# Nanobody substitutions at the FlgN interface

The target was the flagellar protein FlgN from a Rhodospirillaceae bacterium.

Target sequence: MTEPRLVIENFVDTMTQLMELLTAETNILNNNNYNELEPIQTRKLHLSKAYEDAQRKLQEQQNSLDCLNEDERQDLRDLYKKFRGVLSENMIVLRGSHDATERVIELVIDAVKKERGSQTQSIPAFKARPQGYKAYASA

Starting nanobody, numbered sequentially along the chain: DVQLQESGGGLVQAGGSLRLSCAASGSGIEPDYAGWWRQAPGKEREFVARIHSKNFTFLADSVKGRFTISIDSAENTLALQMNRLKPEDTAVYYCFAFVRQQYWGQGTQVTVSS

The two are predicted to dock like this:
């Protein structure tokens, strides 16, 4: 049995590190600095895995929470709530960035079709943005 | 905008103690978490300590048992108590805080002589 306090501390540590990285990613996306996304993807993958492992460990040893007093439990709940907010905002910004890119591609395709006088839609242009950055889905 | 200012650095002999402080000015928004990083000459910046919600602290393995991180919420300052200092603790120490984005101080020099 892993030390109860250590289980919780590892959960908080991985959550905090992931929260910091997700906030940085959200700021990158909001400022349209997309060239800064690639350097963080490997770290994001590793932190997401570490967080998932820590969360699973806490679920397996839920009585680890018994080592916390009421004040500590409240702090943990507030931390987790903050993390879920950061994650939710990050997911919204990621989705919005992807959707905006696809709409621009569609407008360009439509404009090209009007020049040729054809009403047949061209092949969707999936070359403009690889789906790889969506594949790194965080916790 | 938040501005962070470190203080309390200096020269100390091995085995000695120093207390670093980090004061925040600007927005007045209480940070979600805060901490310290350090950078020794010729090395990459390294994590030292982080504090979240007063009750949860995280320390690098190299400083566990020697350093303590705390928050004085009345003064809105972050403190790093450094005991049993070693020459390898010599570095510029930077405070950081997260308040909707990450903020860094300018750094304070800590030199530990043998």
């Amino acid at each position: 049995m892993t030390e109860p306090r250590l289980v919780i501390e590892n959960f908080v540590d991985t959550m905090t590190q992931l929260m910091e990285l997700l906030t940085a990613e959200t700021n990158i996306l909001n400022n349209n600095n997309y060239n800064e996304l690639e350097p963080i993807q490997t770290r994001k993958l590793h932190l997401s895995k570490a967080y998932e492992d820590a969360q699973r460990k806490l679920q397996e040893q839920q009585n680890s929470l018994d080592c916390l007093n009421e004040d500590e439990r409240q702090d943990l709940r507030d931390l987790y709530k903050k993390f879920r907010g950061v994650l939710s905002e990050n997911m919204i910004v990621l989705r919005g960035s992807h959707d905006a890119t696809e709409r621009v591609i569609e407008l360009v395709i439509d404009a090209v079709k009007k020049e040729r006088g054809s009403q047949t839609q061209s092949i969707p242009a999936f070359k403009a943005r690889p789906q790889g950055y969506k594949a790194y889905a965080s916790a | 905008d938040v501005q962070l200012q470190e203080s309390g650095g200096g020269l100390v002999q091995a085995g000695g103690s120093l207390r670093l402080s980090c004061a925040a000015s600007g927005s007045g928004i209480e940070p979600d978490y805060a901490g310290w990083w350090r950078q020794a000459p010729g090395k990459e910046r390294e994590f030292v300590a982080r504090i979240h919600s007063k009750n949860f602290t995280f320390l690098a393995d190299s400083v566990k048992g020697r350093f303590t991180i705390s928050i004085d919420s009345a003064e809105n300052t972050l403190a790093l108590q450094m005991n049993r200092l070693k020459p390898e603790d010599t570095a510029v120490y930077y405070c950081f805080a997260f308040v909707r984005q990450q903020y860094w101080g300018q750094g304070t020099q800590v030199t530990v002589s043998s």

None of these binders was made or assayed, so every structure and binding effect here is a computed prediction.

## CDR2 and CDR3 against the target helices

Trial 1 applied R50Q/F98T to the starting nanobody, the initial working design. Binder Arg50 in CDR2 had formed a salt bridge with target Asp13, and Phe98 in CDR3 had rested against target Thr23. Predicted binding was weaker, with no reliable pose. Losing either the positive charge or the large hydrophobic side chain could have been responsible.

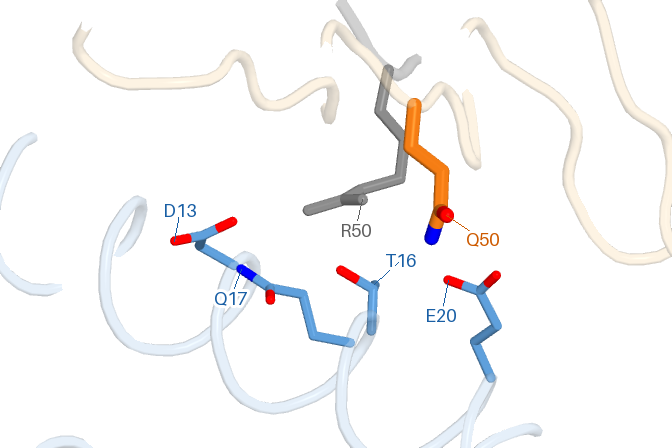
R50Q near target Asp13, Thr16, Gln17 and Glu20, with the old side chain gray, the new one orange and target residues blue. The close-ups each come from a single predicted structure, whose polar contacts are dashed; the text counts only contacts that most of the models share.

Trial 2 was Q101R, at a CDR3 glutamine with no consistent target contact. The variant was inferior by the score and could not be placed with confidence. The contacts offered no explanation.

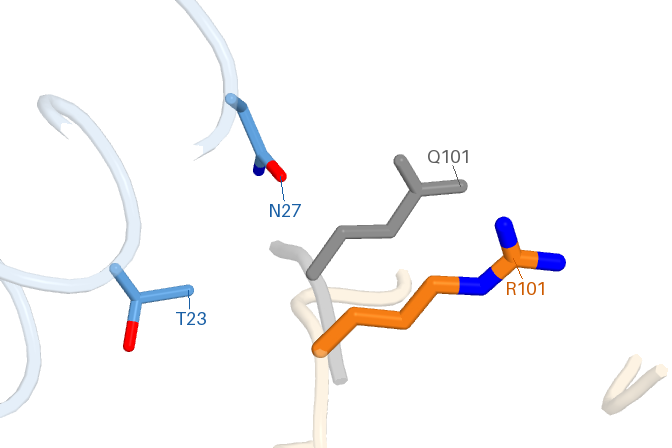
Q101R with target Thr23 and Asn27.

Trial 3, S53A/Q101L, changed the same glutamine along with binder Ser53, which lay against target Asp75 and Leu79. Predicted binding again weakened, and the pose was uncertain. Removing a hydroxyl beside an aspartate may have hurt, but position 101 could also have been the cause.

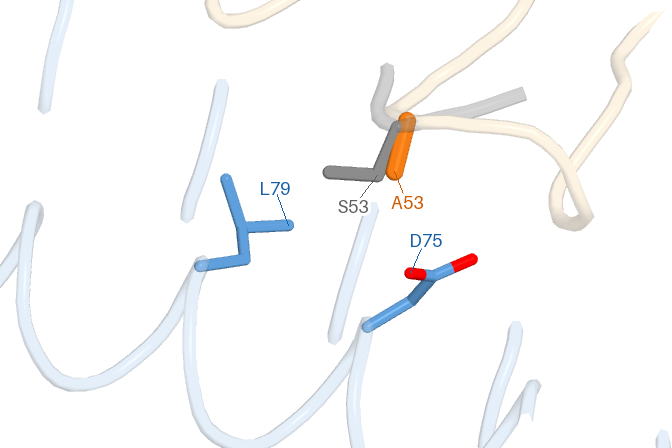
S53A beside target Asp75 and Leu79.

In trial 4, H52K/F56I, binder His52 had only grazed target Thr16, whereas Phe56 had sat among target Ile8, Val12, Glu72, Asp75, Leu76 and Leu79. The pair was far inferior by the score and gave no dependable pose. Isoleucine may have filled the ring's space poorly, or lysine may have brought a charge into greasy surroundings.

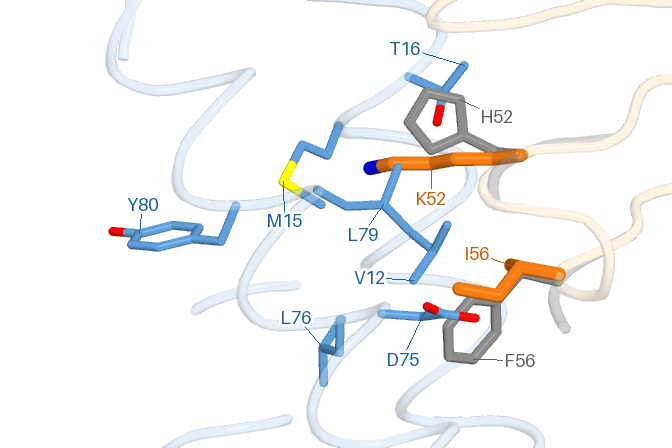
H52K/F56I laid onto the earlier pose, with target Val12, Thr16, Asp75, Leu76 and Leu79.

Trial 5, H52V/F98L, revisited binder His52, at the edge of target Thr16, and Phe98, against target Thr23. Predicted binding was much stronger, and this became the working design. Val52 met target Leu79, while Leu98 reached target Met19 as well as Thr23. Binder Tyr33 gained a hydrogen bond to the target Thr16 backbone, Ser53 gained one to target Asp75, and Phe96 settled against target Glu20, although Phe56 lost target Leu76. Compact aliphatic side chains probably let the loops seat better, but neither substitution was tested alone.

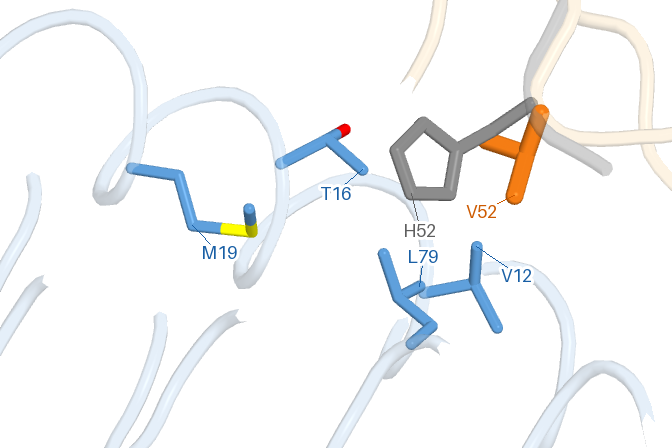
H52V among target Val12, Thr16, Met19 and Leu79.

## The CDR2 turn and nearby CDR3 positions

Trial 6 was N55G. Binder Asn55 had touched target Glu72, hydrogen-bonded to target Asp75 and made a backbone hydrogen bond to target Arg5. Predicted binding came out weaker. Glycine kept only the Arg5 bond. Binder Val52 picked up target Val12 and Thr16, but the bond from binder Ser53 to Asp75 disappeared, as did the contacts of binder Phe56 with Glu72 and Arg50 with Thr16. The asparagine amide likely helped hold the whole turn against Asp75.

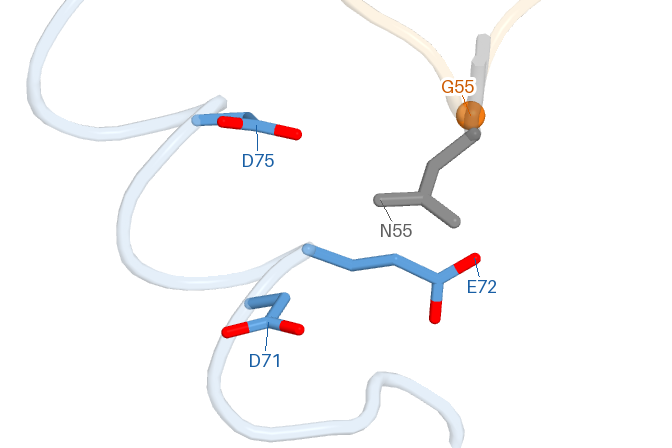
N55G beside target Asp71, Glu72 and Asp75.

Trial 7 combined F58Y/R100P. Binder Phe58 had covered target Glu9, Val12 and Asp13, and Arg100 had just brushed target Thr23. By the score this was far inferior, and no trustworthy pose emerged. The added hydroxyl may have crowded the target helix, or proline may have distorted CDR3 by restricting its backbone.

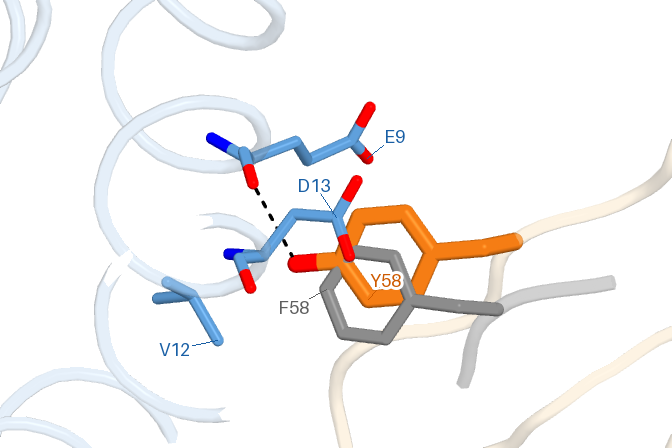
F58Y against target Glu9, Val12 and Asp13.

Trial 8, N55S/F56L, altered both binder Asn55, with its contacts to target Arg5, Glu72 and Asp75, and Phe56, then lying on target Ile8, Val12, Glu72 and Asp75. Predicted binding was much weaker. The nanobody shifted, with Ser55 hydrogen-bonding to target Asp75 and the Asp71 backbone, and Leu56 meeting target Leu68, Glu72 and Leu76 while its backbone bonded to Asp75. Farther away, binder Tyr33 lost its hydrogen bonds and Phe58 left target Asp13. The new local contacts apparently came at the expense of the fit elsewhere.

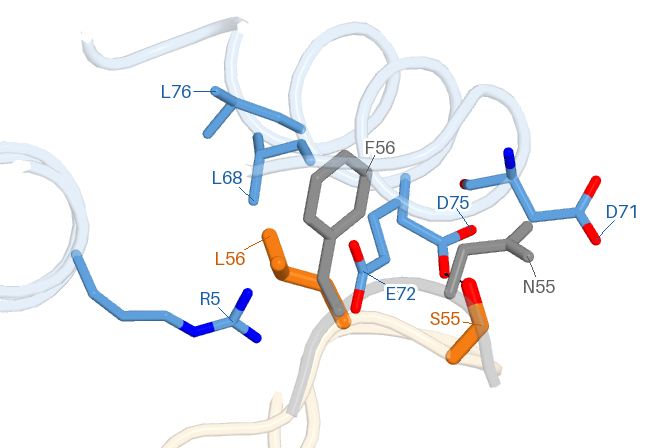
N55S/F56L with the old binder laid onto the new pose, near target Arg5, Leu68, Asp71, Glu72, Asp75 and Leu76.

Trial 9, N55Y/Q102N, replaced binder Asn55, the partner of target Asp75, and Gln102, which hydrogen-bonded to the target Glu20 backbone. It proved inferior by the score. Asn102 kept its bond and added contact with target Thr23. Tyr55 retained the backbone bond to target Arg5 and lay across target Asp71, Glu72 and Asp75, but neither it nor binder Ser53 hydrogen-bonded to Asp75. The resemblance to N55G suggested that extra packing could not replace those polar contacts, though Q102N may have contributed.

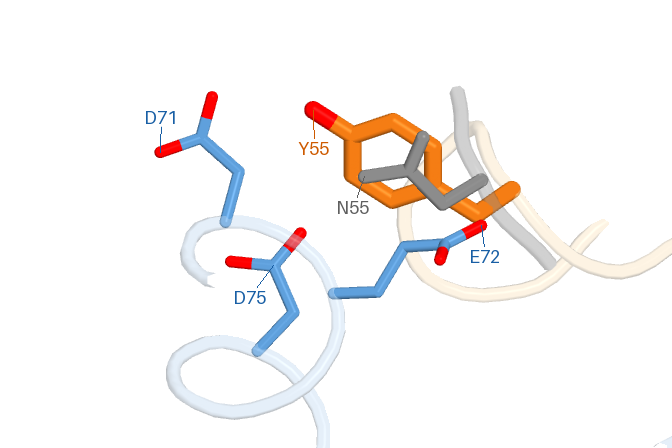
N55Y beside target Asp71, Glu72 and Asp75.

## The acidic patches at target Asp13, Glu20 and Asp75

Trial 10 was R50N/L98M. In the working design, binder Arg50 formed salt bridges with both target Asp13 and Glu20 and touched Thr16, while Leu98 lay on target Met19 and Thr23. Predicted binding became far weaker, leaving no clear pose. Short, neutral asparagine could not span two carboxylates, a plausible cause, although flexible methionine may also have fitted less well than leucine.

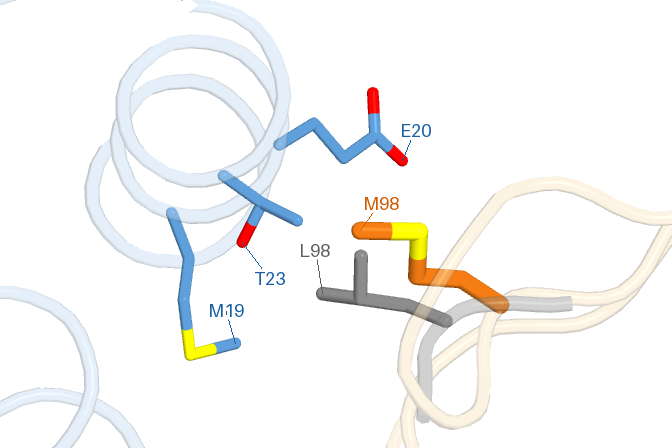
L98M near target Met19, Glu20 and Thr23.

Trial 11 paired Y33E/N55G. Binder Tyr33 in CDR1 had rested on target Thr16 and Glu20 and hydrogen-bonded to both, and Asn55 had bonded to target Asp75. The result was far inferior by the score, with an unresolved pose. Since N55G alone had cost less, glutamate probably added to the damage by removing the ring and placing a negative charge beside Glu20.

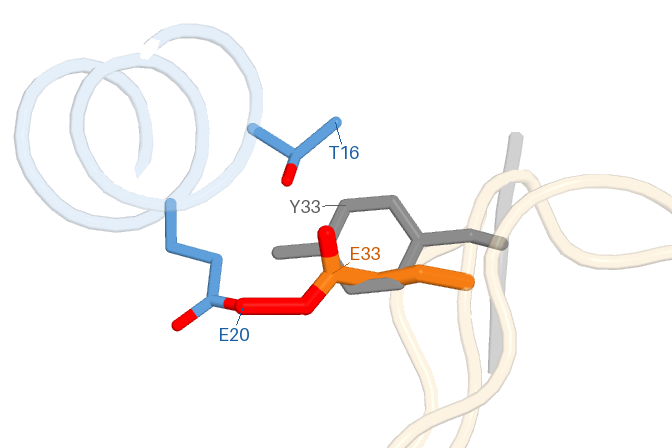
Y33E next to target Thr16 and Glu20.

In trial 12, R50H/N55H, histidines replaced binder Arg50, which bridged target Asp13 and Glu20, and Asn55, which bonded to target Asp75. Much weaker binding was predicted, and the binder's placement was uncertain. Histidine is shorter than arginine, mostly neutral and bulkier than asparagine, so it may have suited neither site.

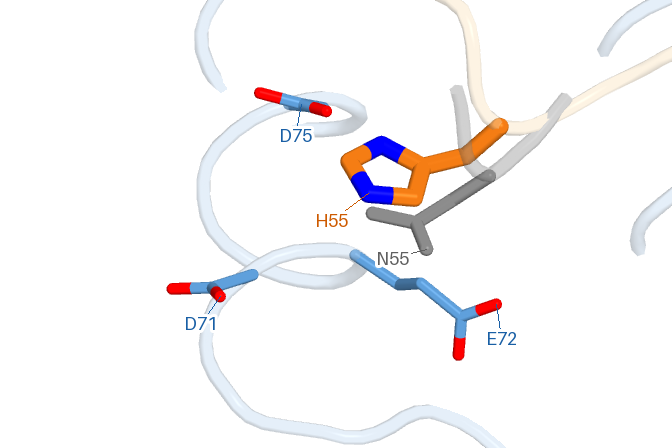
N55H beside target Asp71, Glu72 and Asp75.

Trial 13, F56N/F58R, exchanged the two binder phenylalanines that shared target Val12 and also covered target Ile8 and Glu9. This variant was far inferior by the score and lacked a convincing pose. Although arginine might seem a match for the nearby acids, stripping both rings from the hydrophobic patch likely outweighed any attraction.

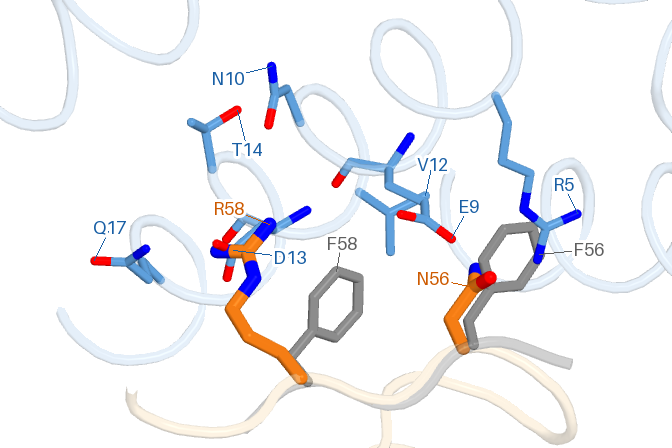
F56N/F58R laid onto the earlier pose, with target Arg5, Glu9, Val12 and Asp13.

## CDR1 and the surface around target Met19 and Thr23

Trial 14 was D32Y/Y33K. Binder Asp32 had touched target Met19 and formed a salt bridge with target Lys82, and Tyr33 had lain over target Thr16 and Glu20. Predicted binding was weaker. In a shifted pose, Tyr32 contacted target Thr16, Met19, Leu79 and Lys82, hydrogen-bonding to the lysine, and Lys33 made a salt bridge with Glu20. However, binder Arg50, Val52 and Phe96 each lost a packing contact. The new charge pair seemingly did not make up for the disturbed fit.

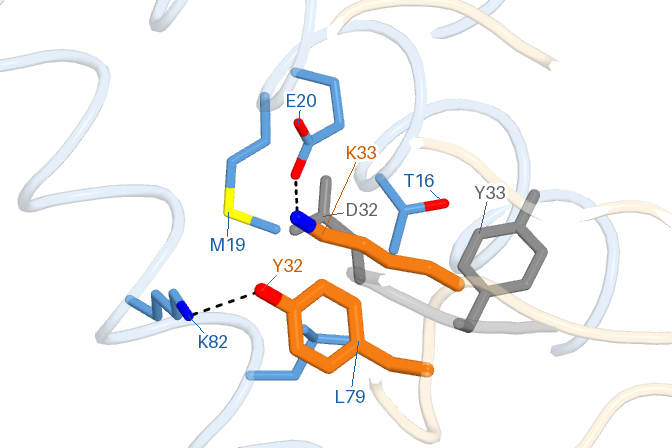
D32Y/Y33K with the old binder laid onto the new pose, near target Thr16, Met19, Glu20, Leu79 and Lys82.

Trial 15, Y33L/R50F, changed two binder residues that both touched target Thr16 and Glu20, with Arg50 also reaching target Asp13. It came out far inferior by the score, without a reliable pose. Two nonpolar replacements probably left those carboxylates covered but short of partners, and leucine also lacked tyrosine's flat face.

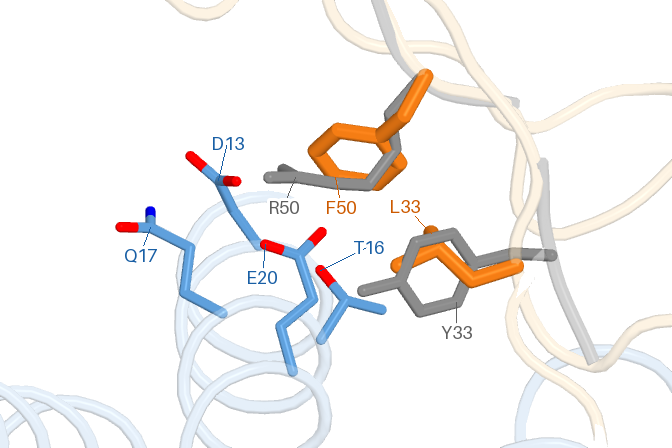
Y33L/R50F laid onto the earlier pose, with target Asp13, Thr16, Gln17 and Glu20.

Trial 16 tested D32L/F58A, replacing binder Asp32, paired with target Lys82, and Phe58, which covered target Glu9, Val12 and Asp13. Weaker binding was predicted. Leu32 lay against target Lys82 and Val86, but Ala58 made no lasting contact. Binder Lys54 gained a salt bridge to target Asp71 and Pro31 a backbone bond to Lys82, while binder Tyr33, Phe56 and Phe96 each lost an interaction. The missing ring was a likely cost, though its effect was not isolated.

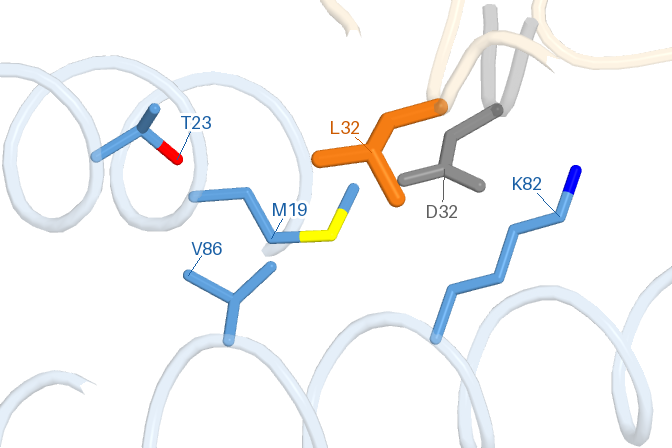
D32L near target Met19, Thr23, Lys82 and Val86.

Trial 17, D32H/Y33F, again replaced binder Asp32, which touched target Met19 and paired with Lys82, and Tyr33, which hydrogen-bonded to target Thr16 and Glu20. Predicted binding was much stronger, making this the working design. His32 stayed against Met19 and Lys82 without the salt bridge. Phe33 gave up the hydrogen bonds but covered Met19 as well as Thr16 and Glu20, and the binder Pro31 backbone bonded to Lys82. Close packing around Met19 may have mattered more than the lost polar contacts, although the credit belonged to the pair.

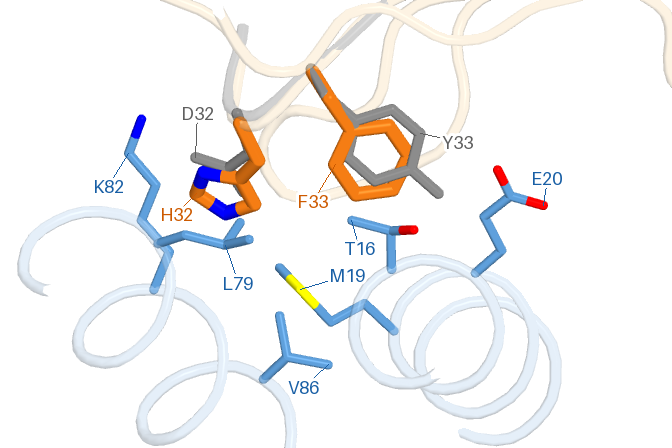
D32H/Y33F among target Thr16, Met19, Glu20, Leu79, Lys82 and Val86.

Trial 18 was V99A, at a CDR3 valine with no persistent target contact. It was superior by the score and was carried forward. Ala99 only skimmed target Thr23, but neighboring binder Leu98 gained contact with target Glu20, while the Pro31 bond to target Lys82 was lost. The benefit was probably indirect, with the smaller side chain letting the loop settle.

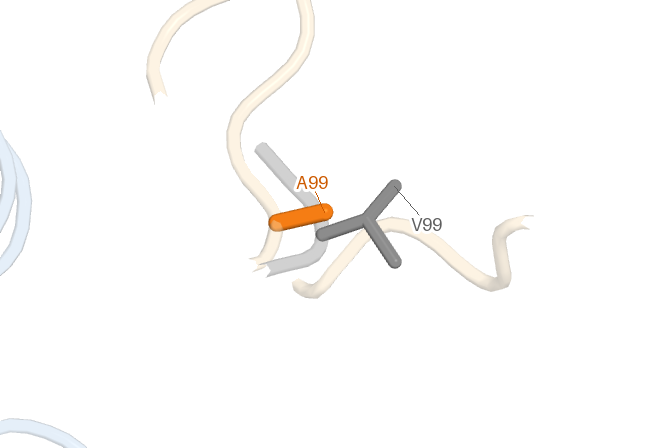
V99A, with no target residue close enough to be drawn.

## What FlgN wants from a binder

The best design overall carried D32H/Y33F/H52V/F98L/V99A. It had a confidently modelled interface and much stronger predicted binding than the starting nanobody.

Final sequence: DVQLQESGGGLVQAGGSLRLSCAASGSGIEPHFAGWWRQAPGKEREFVARIVSKNFTFLADSVKGRFTISIDSAENTLALQMNRLKPEDTAVYYCFALARQQYWGQGTQVTVSS

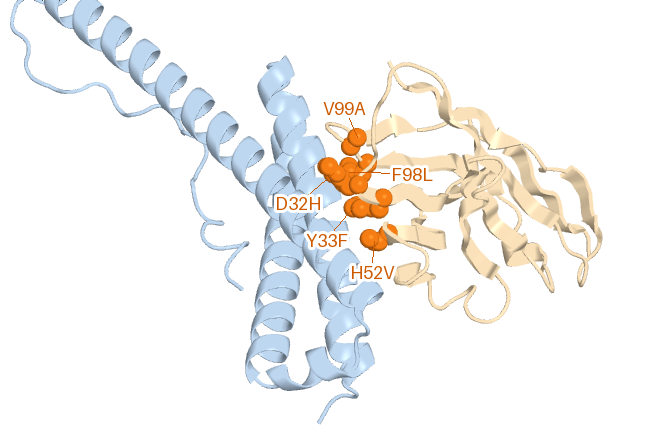
The final complex, with the target pale blue, the binder pale orange and side chains that differ from the start shown as orange spheres.

The predictions favored a long, positive side chain, binder Arg50, between target Asp13 and Glu20. They also favored phenylalanines at binder positions 56 and 58 over the patch around target Val12, and small hydrogen-bond donors, binder Ser53 and Asn55, facing target Asp75. Every variant that replaced one of these was inferior by the score, though only Asn55 was changed alone.

Around that core, the preference was for snug, largely neutral packing: binder Val52 on target Leu79, and binder His32, Phe33 and Leu98 around target Met19, with a small alanine at binder position 99. Binder Phe96 and Gln102 completed the contacts at target Glu20.

The predictions argued against charged residues at binder position 33, lysine at 52, proline at 100 and the replacements tried at 101, with the caveat that most were tested in pairs. They also discouraged adding local contacts at the price of shifting the nanobody, since both shifted poses came with weaker predicted binding.